Biochemist: The target is a DUF4351 domain-containing protein from the Bacteroidota/Chlorobiota group: MGDNQFWITLQHFEEVQTMPYITSFERNAIQRGHTEGLQQGLQQGLQQGLRKSILTLLMFRFGVLTEAVTEKISAIHSAEQLEQVMALALKSESLEAFVSQLPNT

The starting minibinder has 91 residues: SEEEEEEEEKEEIRKIKKLLKRYMRVLRIVMRALKELFEELVRKIDDSDDDDEEKEEIKERIRMIKKEIEDQKHEYKKAQKMYKKFKKENQ

Computed backbone of the complex, before any changes:
């Protein structure tokens, strides 16, 4: 069962990774067709790119990614907060340490 | 007025370029962290000479990290091309 935990976590990670970083930028820009739409799409894409980056770092550093952690990251909408959380993901020694230091959770 | 519309467009383009640069910075940070993990795993392979199951697990993690680094390099190049396109079109 422990050996299967890595693969179960990887399958969950792949499901979360359904939206590529830059495709969200491109898709939103095409839908709007204007500079304003591109800016709005890039802002949304930056947020989603940061969320994906955090989840990527957590998965590869700690080998486990839970639905609870994924939901907490998904609820963060500020790019500034997401960058702070990414820095935490880089510095934390374990997933438990990371979760204990997440803001407002 | 046409002058006000041009200044608003220029400001929006500046914001787009800033967002692209910020995105590229995020990608560089992640790629650097993944490269450090890759190097750590390579060293771990060298230290696990007698455990074939452990070696195969580490090799698979290395393969996956390498794929993720390449995916992020591709995303970085796409953002860089988009950034250059906005710079060229507004000169």
């Amino acid at each position: 069962m422990g050996d299967n935990q890595f693969w179960i976590t990887l399958q969950h990670f792949e499901e979360v990774q359904t939206m590529p970083y830059i495709t969200s930028f491109e898709r939103n820009a095409i839908q709007r067709g204007h500079t304003e739409g591109l800016q709005q799409g890039l802002q949304q894409g930056l947020q989603q790119g940061l969320r994906k980056s955090i989840l990527t770092l957590l998965m590869f550093r700690f080998g486990v990614l839970t639905e609870a952690v994924t939901e907490k990251i998904s609820a963060i909408h500020s790019a500034e907060q997401l960058e702070q959380v990414m820095a935490l993901a880089l510095k934390s020694e374990s997933l438990e340490a990371f979760v204990s230091q997440l803001p407002n959770t | 007025s046409e002058e006000e519309e041009e200044e608003e467009e220029k400001e929006e383009i500046r914001k787009i370029k800033k967002l692209l640069k910020r995105y590229m910075r995020v990608l560089r940070i992640v790629m650097r962290a993944l490269k450090e993990l890759f190097e750590e795993l390579v060293r771990k392979i060298d230290d696990s000479d007698d455990d074939d199951e452990e070696k195969e697990e580490i090799k698979e993690r290395i393969r996956m990290i390498k794929k993720e680094i390449e995916d992020q390099k591709h995303e970085y190049k796409k953002a860089q091309k988009m950034y250059k396109k906005f710079k060229k079109e507004n000169q």

Where do they meet?

Structural biologist: The binder's first helix follows a helical, largely hydrophobic surface that includes target Leu38, Leu42, Leu46 and Met86, with acidic Glu83 alongside. Both binder helices reach target Tyr21 and Phe60. Every structure and binding outcome here is computed, not measured. Each step is compared with the working design, the best so far.

Biochemist: Do Glu12→Met, Leu27→Gln and Ile29→Ser together reduce the binder's predicted affinity?

Structural biologist: Yes, greatly. Met12 adds target Glu36 and Gln39 to its Thr35 contact, but Gln27 loses target Tyr21, Ser29 loses target Met86, and the binder shifts. Making two hydrophobic contacts polar may be the cost, though no substitution is isolated.

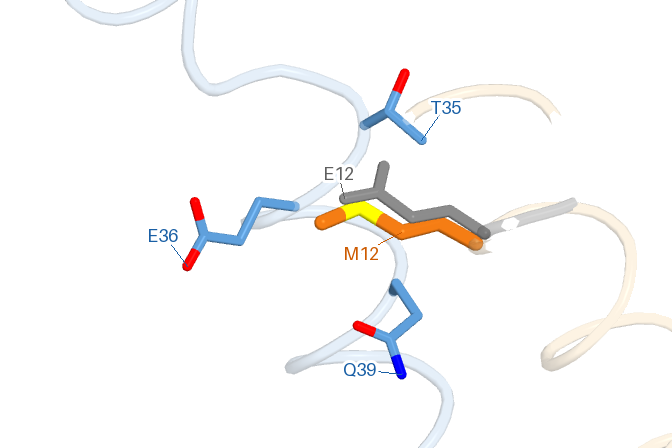
Glu12→Met, with the old side chain gray, the new one orange, and target Thr35, Glu36 and Gln39 blue. Only one of the repeated predictions is pictured each time, with dashes for its possible hydrogen bonds; the discussion ignores those that don't recur across predictions.

Biochemist: Should I expect Ile16→Glu, Leu37→Ala and Glu68→Asp to leave binding intact, or change it?

Structural biologist: Expect a large change for the worse. Ile16 lies against target Leu38, Gln39 and Leu42, while Leu37 and Glu68 meet target Phe60. The variant cannot be placed reliably, so its contacts are unknown, but a charge among leucines is plausibly costly.

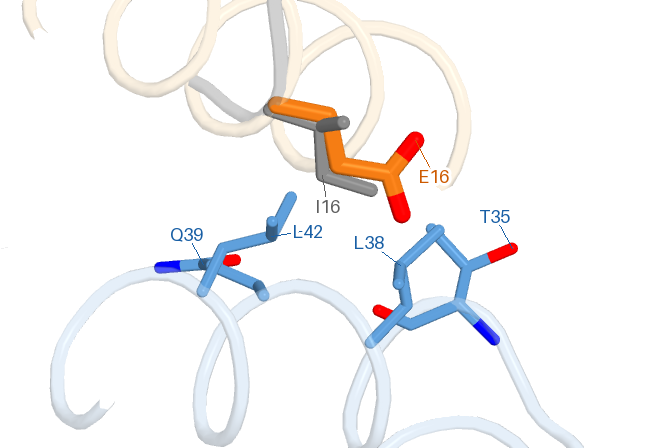
Ile16→Glu, overlaid on the earlier pose, with target Thr35, Leu38, Gln39 and Leu42.

Biochemist: Does Ile16→Thr favour or disfavour binding?

Structural biologist: It disfavours predicted binding. Of isoleucine's three partners, threonine keeps only target Leu42. Being smaller and more polar, it probably covers this patch less well.

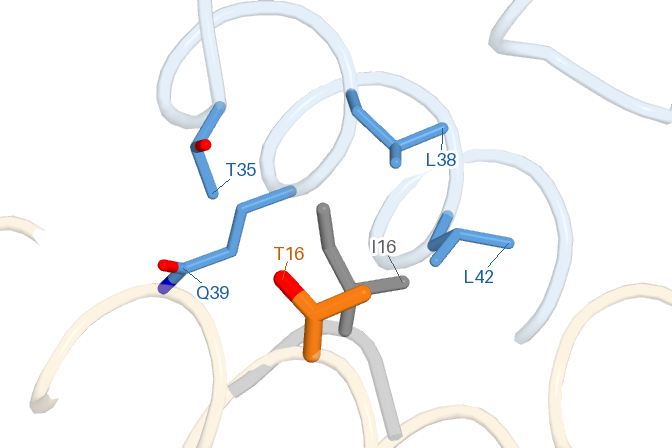
Ile16→Thr with target Thr35, Leu38, Gln39 and Leu42.

Biochemist: Does Leu27→Val reduce computed affinity?

Structural biologist: No, it stays about the same. The shorter valine no longer reaches target Tyr21, and binder Gln72 loses its hydrogen bond to that ring, so both contacts look dispensable. The working design keeps leucine, since ties are not carried forward.

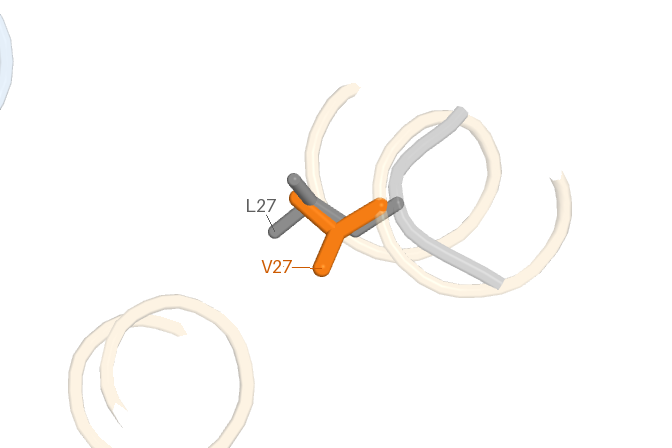
Leu27→Val, with no target residue near enough to draw.

Biochemist: Should I expect Glu60→Asp to change binding?

Structural biologist: Expect it to stay intact. This second-helix glutamate rests against target Trp7, which aspartate only grazes, suggesting that the contact contributes little.

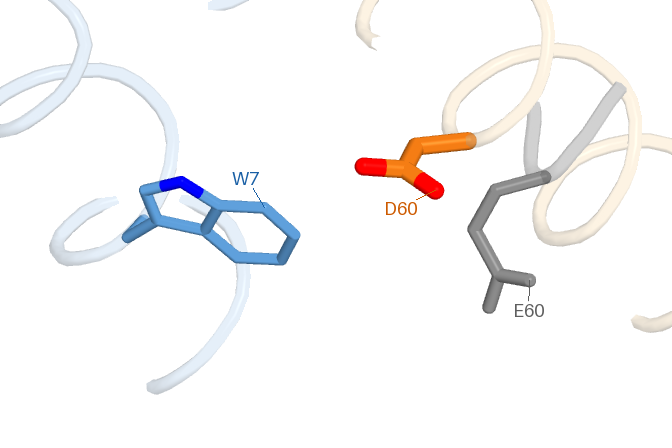
Glu60→Asp beside target Trp7.

Biochemist: Comment on whether Val30→Ile, Leu34→Ile and Glu68→His favour binding.

Structural biologist: They are predicted to disfavour it. All three keep their partners, and Ile30 adds target Met86, so the local contacts don't explain the decline. Elsewhere, binder Ile29 loses that same methionine.

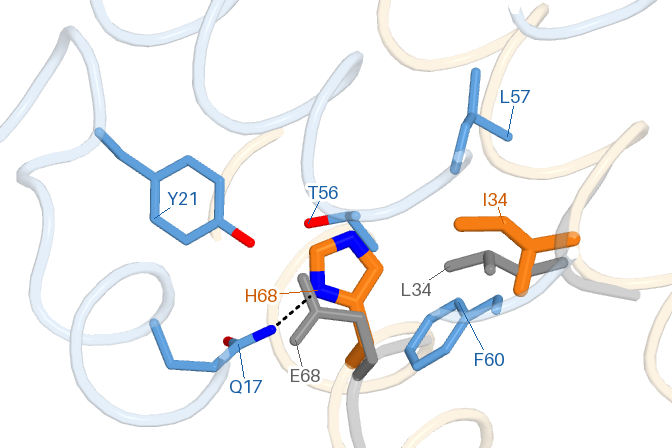
Glu68→His and Leu34→Ile near target Thr56, Leu57 and Phe60.

Biochemist: Do Ile16→Thr, Glu53→Lys and Gln72→Lys reduce modelled affinity?

Structural biologist: Yes, they do. Lys53 removes a repulsion with target Asp3, but position 72 trades its hydrogen bond to target Tyr21 for a positive charge near target Lys52. Thr16 again keeps only target Leu42, and could account for the decline by itself.

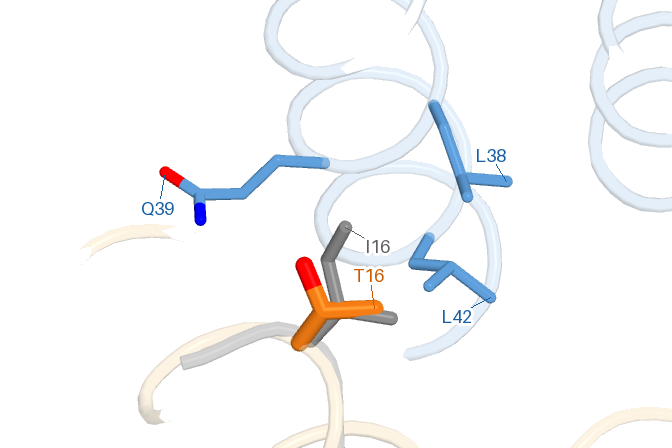
Ile16→Thr with target Leu38, Gln39 and Leu42.

Biochemist: Would Leu20→Gly, Arg22→Lys and Ala33→Asn leave binding intact, or change it?

Structural biologist: The prediction changes for the worse. Lys22 preserves the salt bridge to target Glu83 but loses target Leu46, while Asn33 settles against target Leu57. Gly20 gives up target Leu42 and may also loosen the helix. Lost hydrophobic cover is a plausible cause.

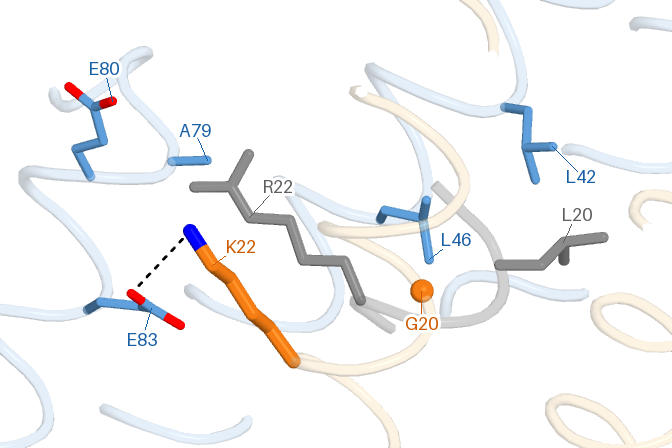
Arg22→Lys and Leu20→Gly near target Leu42, Leu46 and Glu83.

Biochemist: Is Arg22→Gln favourable or unfavourable?

Structural biologist: Unfavourable for predicted binding. Glutamine still touches target Leu46, but a neutral hydrogen bond replaces the salt bridge to target Glu83. That suggests the positive charge matters, although some second-helix contacts also disappear.

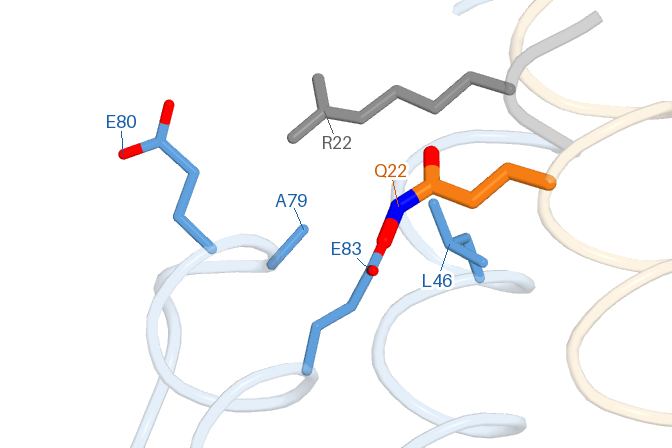
Arg22→Gln with target Leu46, Ala79, Glu80 and Glu83.

Biochemist: Do Lys15→Arg, Leu19→His and Arg61→Ile lower predicted affinity?

Structural biologist: Yes, sharply. Arg15 keeps target Gln39, but His19 loses target Leu42, retaining only Gln43. Ile61 gains target Phe60 while binder Glu68 loses it. A polar ring may suit the leucine surface poorly, but the three effects cannot be separated.

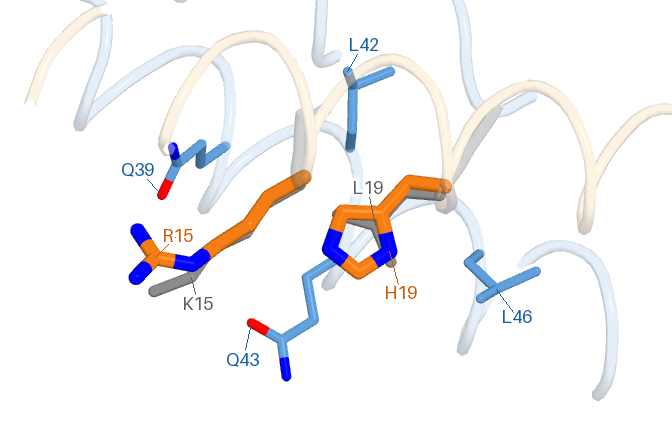
Leu19→His and Lys15→Arg with target Gln39, Leu42, Gln43 and Leu46.

Biochemist: Should I expect Tyr23→Met to leave binding intact, or change it?

Structural biologist: Expect a change for the better. Tyrosine touches target Tyr21, Ile22, Phe25 and Leu46, and hydrogen-bonds to that isoleucine's backbone. Methionine instead lies along target Leu42, Gly45 and Leu46, where a flexible nonpolar chain may fit the space glycine leaves. Binder Glu68 also gains a salt bridge to target Lys52. This becomes the working design.

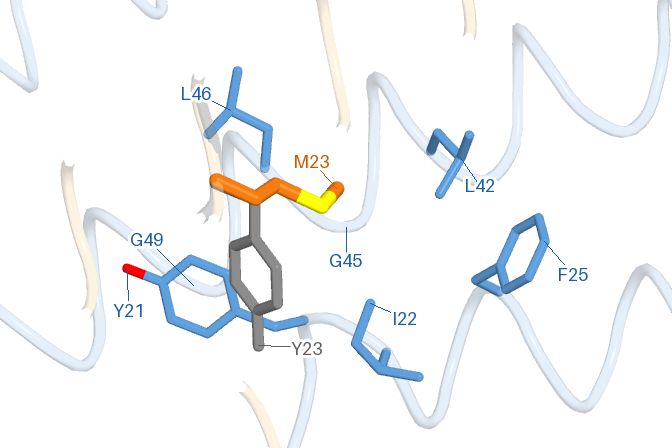
Tyr23→Met among target Tyr21, Ile22, Phe25, Leu42, Gly45 and Leu46.

Biochemist: Does Met23→Ile favour or disfavour binding?

Structural biologist: Neither, as modelled. Isoleucine keeps target Leu46 and exchanges target Leu42 and Gly45 for Tyr21. Either aliphatic side chain seems to serve, and Met23 stays.

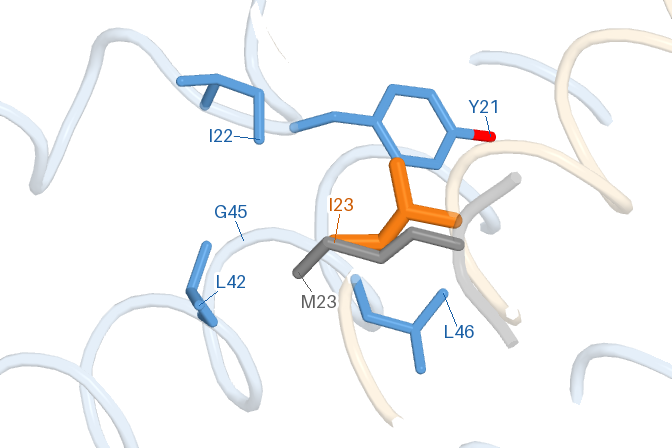
Met23→Ile near target Tyr21, Leu42, Gly45 and Leu46.

Biochemist: Do Leu20→Tyr, Met23→Ile and Val26→Asn reduce computed affinity?

Structural biologist: No, they raise it in the prediction. Tyr20 keeps target Leu42, and Ile23 spans target Tyr21, Leu42 and Leu46. Asn26 loses valine's contact with target Tyr21, but retains target Leu50 and Met86 and hydrogen-bonds to target Glu83. An amide suits that boundary between nonpolar and acidic surfaces, though it cannot take sole credit. All three enter the working design.

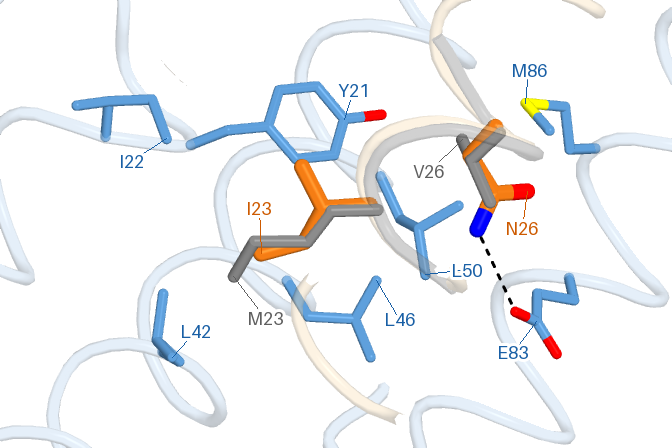
Val26→Asn and Met23→Ile with target Tyr21, Leu46, Leu50, Glu83 and Met86.

Biochemist: Would Glu68→Asp leave binding intact?

Structural biologist: Yes, predicted binding holds. The shorter acid loses target Thr56 but still reaches target Phe60, which may be enough.

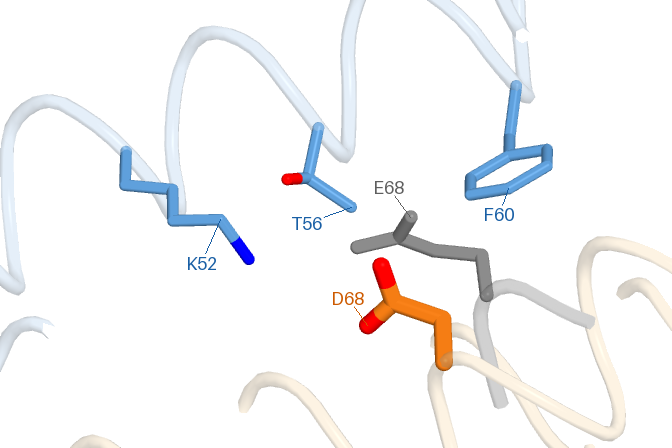
Glu68→Asp with target Lys52, Thr56 and Phe60.

Biochemist: Comment on whether Glu9→Leu, Glu12→Ala and Lys73→Glu favour or disfavour binding.

Structural biologist: They are predicted to do neither. Leu9 newly reaches target Gln31 and Arg32. Ala12 removes a repulsion with target Glu36 but only brushes target Thr35, and binder position 73 has no lasting contact either way. Extra contacts at this end seem to add little.

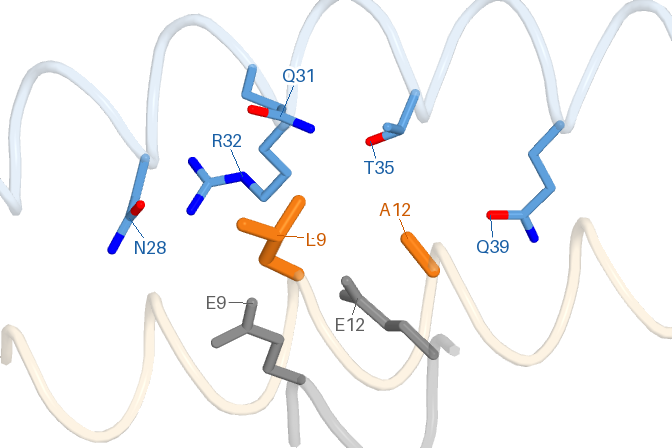
Glu9→Leu and Glu12→Ala near target Gln31, Arg32, Thr35 and Gln39.

Biochemist: Does Glu12→Ala alone reduce modelled affinity?

Structural biologist: No, it leaves it about as is. Relief from the charge of target Glu36 may offset the looser contact with target Thr35, or neither may matter much.

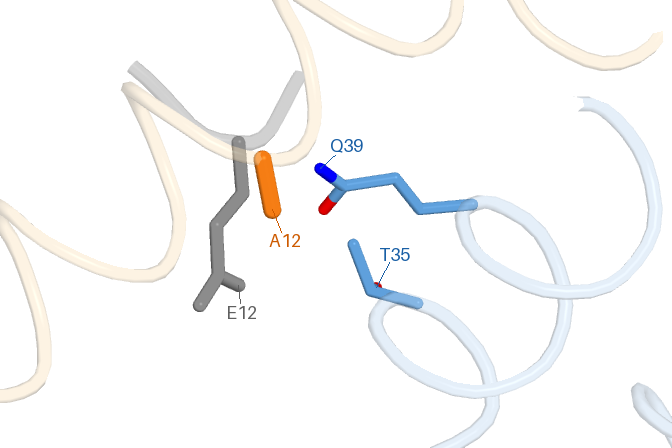
Glu12→Ala beside target Thr35 and Gln39.

Biochemist: Should I expect Glu12→Ala, Ile13→Val and Ile16→Thr to change binding?

Structural biologist: Expect it to stay intact. Binder position 13 remains off the interface. Thr16 keeps target Leu38, and both it and the Ala12 backbone hydrogen-bond to target Gln39. Those bonds may explain why threonine is tolerated now. Also, Ile16 in this working design has already lost target Leu42, so there may be less packing to sacrifice.

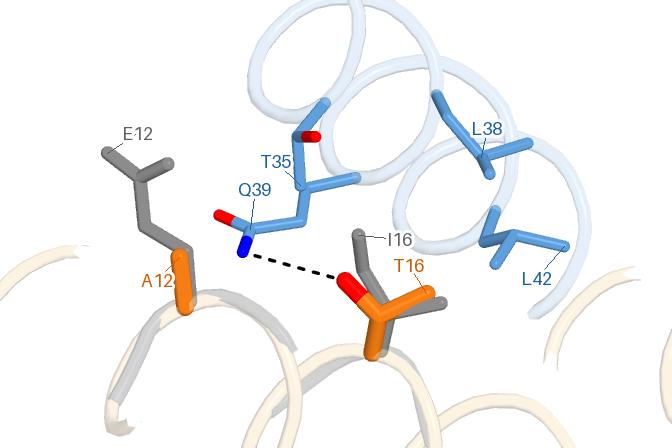
Ile16→Thr and Glu12→Ala with target Thr35, Leu38, Gln39 and Leu42.

Biochemist: Do Arg22→Tyr, Ala33→Gly and Glu68→Gln favour or disfavour binding?

Structural biologist: They disfavour computed binding. Tyr22 keeps target Leu46 but forfeits salt bridges to target Glu80 and Glu83. Gln68 keeps its partners, while Gly33, like alanine, hardly meets the target. The lost charge fits the earlier Arg22→Gln result, though glycine could also weaken the helix.

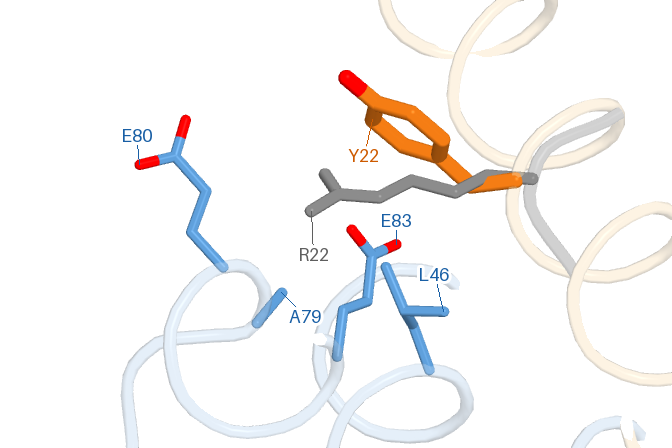
Arg22→Tyr with target Leu46, Ala79, Glu80 and Glu83.

Biochemist: Do Glu9→Leu, Glu12→Ala and Leu37→Ile reduce predicted affinity?

Structural biologist: No, it is essentially unchanged. Leu9 picks up target Thr35 as Ala12 draws away from it. Ile37 meets target Phe60 and Arg61 just as leucine does, consistent with a conservative hydrophobic swap.

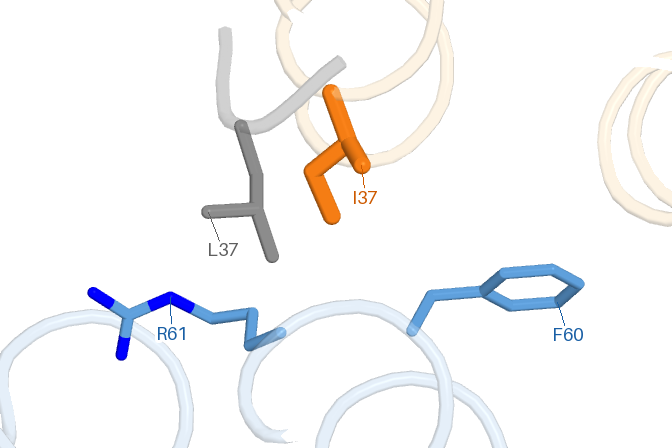
Leu37→Ile beside target Phe60 and Arg61.

Biochemist: Which design comes out best overall?

Structural biologist: The one carrying Leu20→Tyr, Tyr23→Ile and Val26→Asn, which has a confidently modelled interface and is predicted to bind far better than the start: SEEEEEEEEKEEIRKIKKLYKRIMRNLRIVMRALKELFEELVRKIDDSDDDDEEKEEIKERIRMIKKEIEDQKHEYKKAQKMYKKFKKENQ

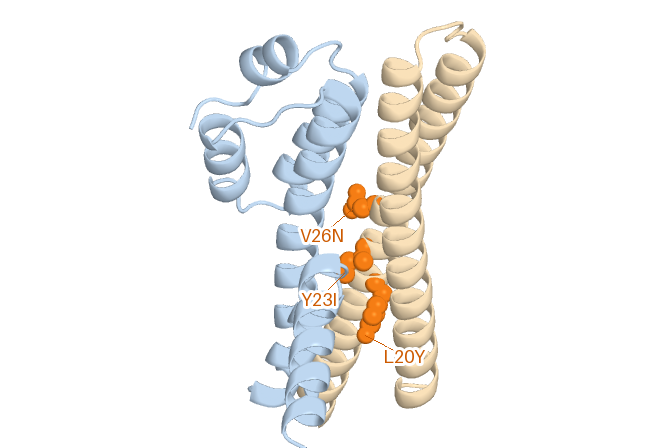
The final complex, with the target pale blue, the binder pale orange, and side chains that differ from the start as orange spheres.

Biochemist: So what does this target want from a binder?

Structural biologist: The predictions favour a first helix that covers target Leu38, Leu42 and Leu46 with largely nonpolar side chains, here binder Ile16, Leu19, Tyr20 and Ile23. At position 23, methionine does better than tyrosine, and isoleucine matches methionine. Beside that strip they favour binder Arg22, pairing with target Glu80 and Glu83. Binder Asn26 adds a hydrogen bond there, though the evidence for it and Tyr20 comes only from a combined step. Binder Leu34, Leu37, Met64 and Ile65 give target Phe60 hydrophobic surroundings, while binder Glu75, Lys78 and Met82 gather around target Ile22.

Binder positions 9, 12 and 60 look tolerant, and threonine at 16 depends on its context. The predictions argue against neutralising position 22. Less directly, because these substitutions come in groups, they also argue against a charge at 16, polar residues at 19, 27 and 29, and glycine within the first helix.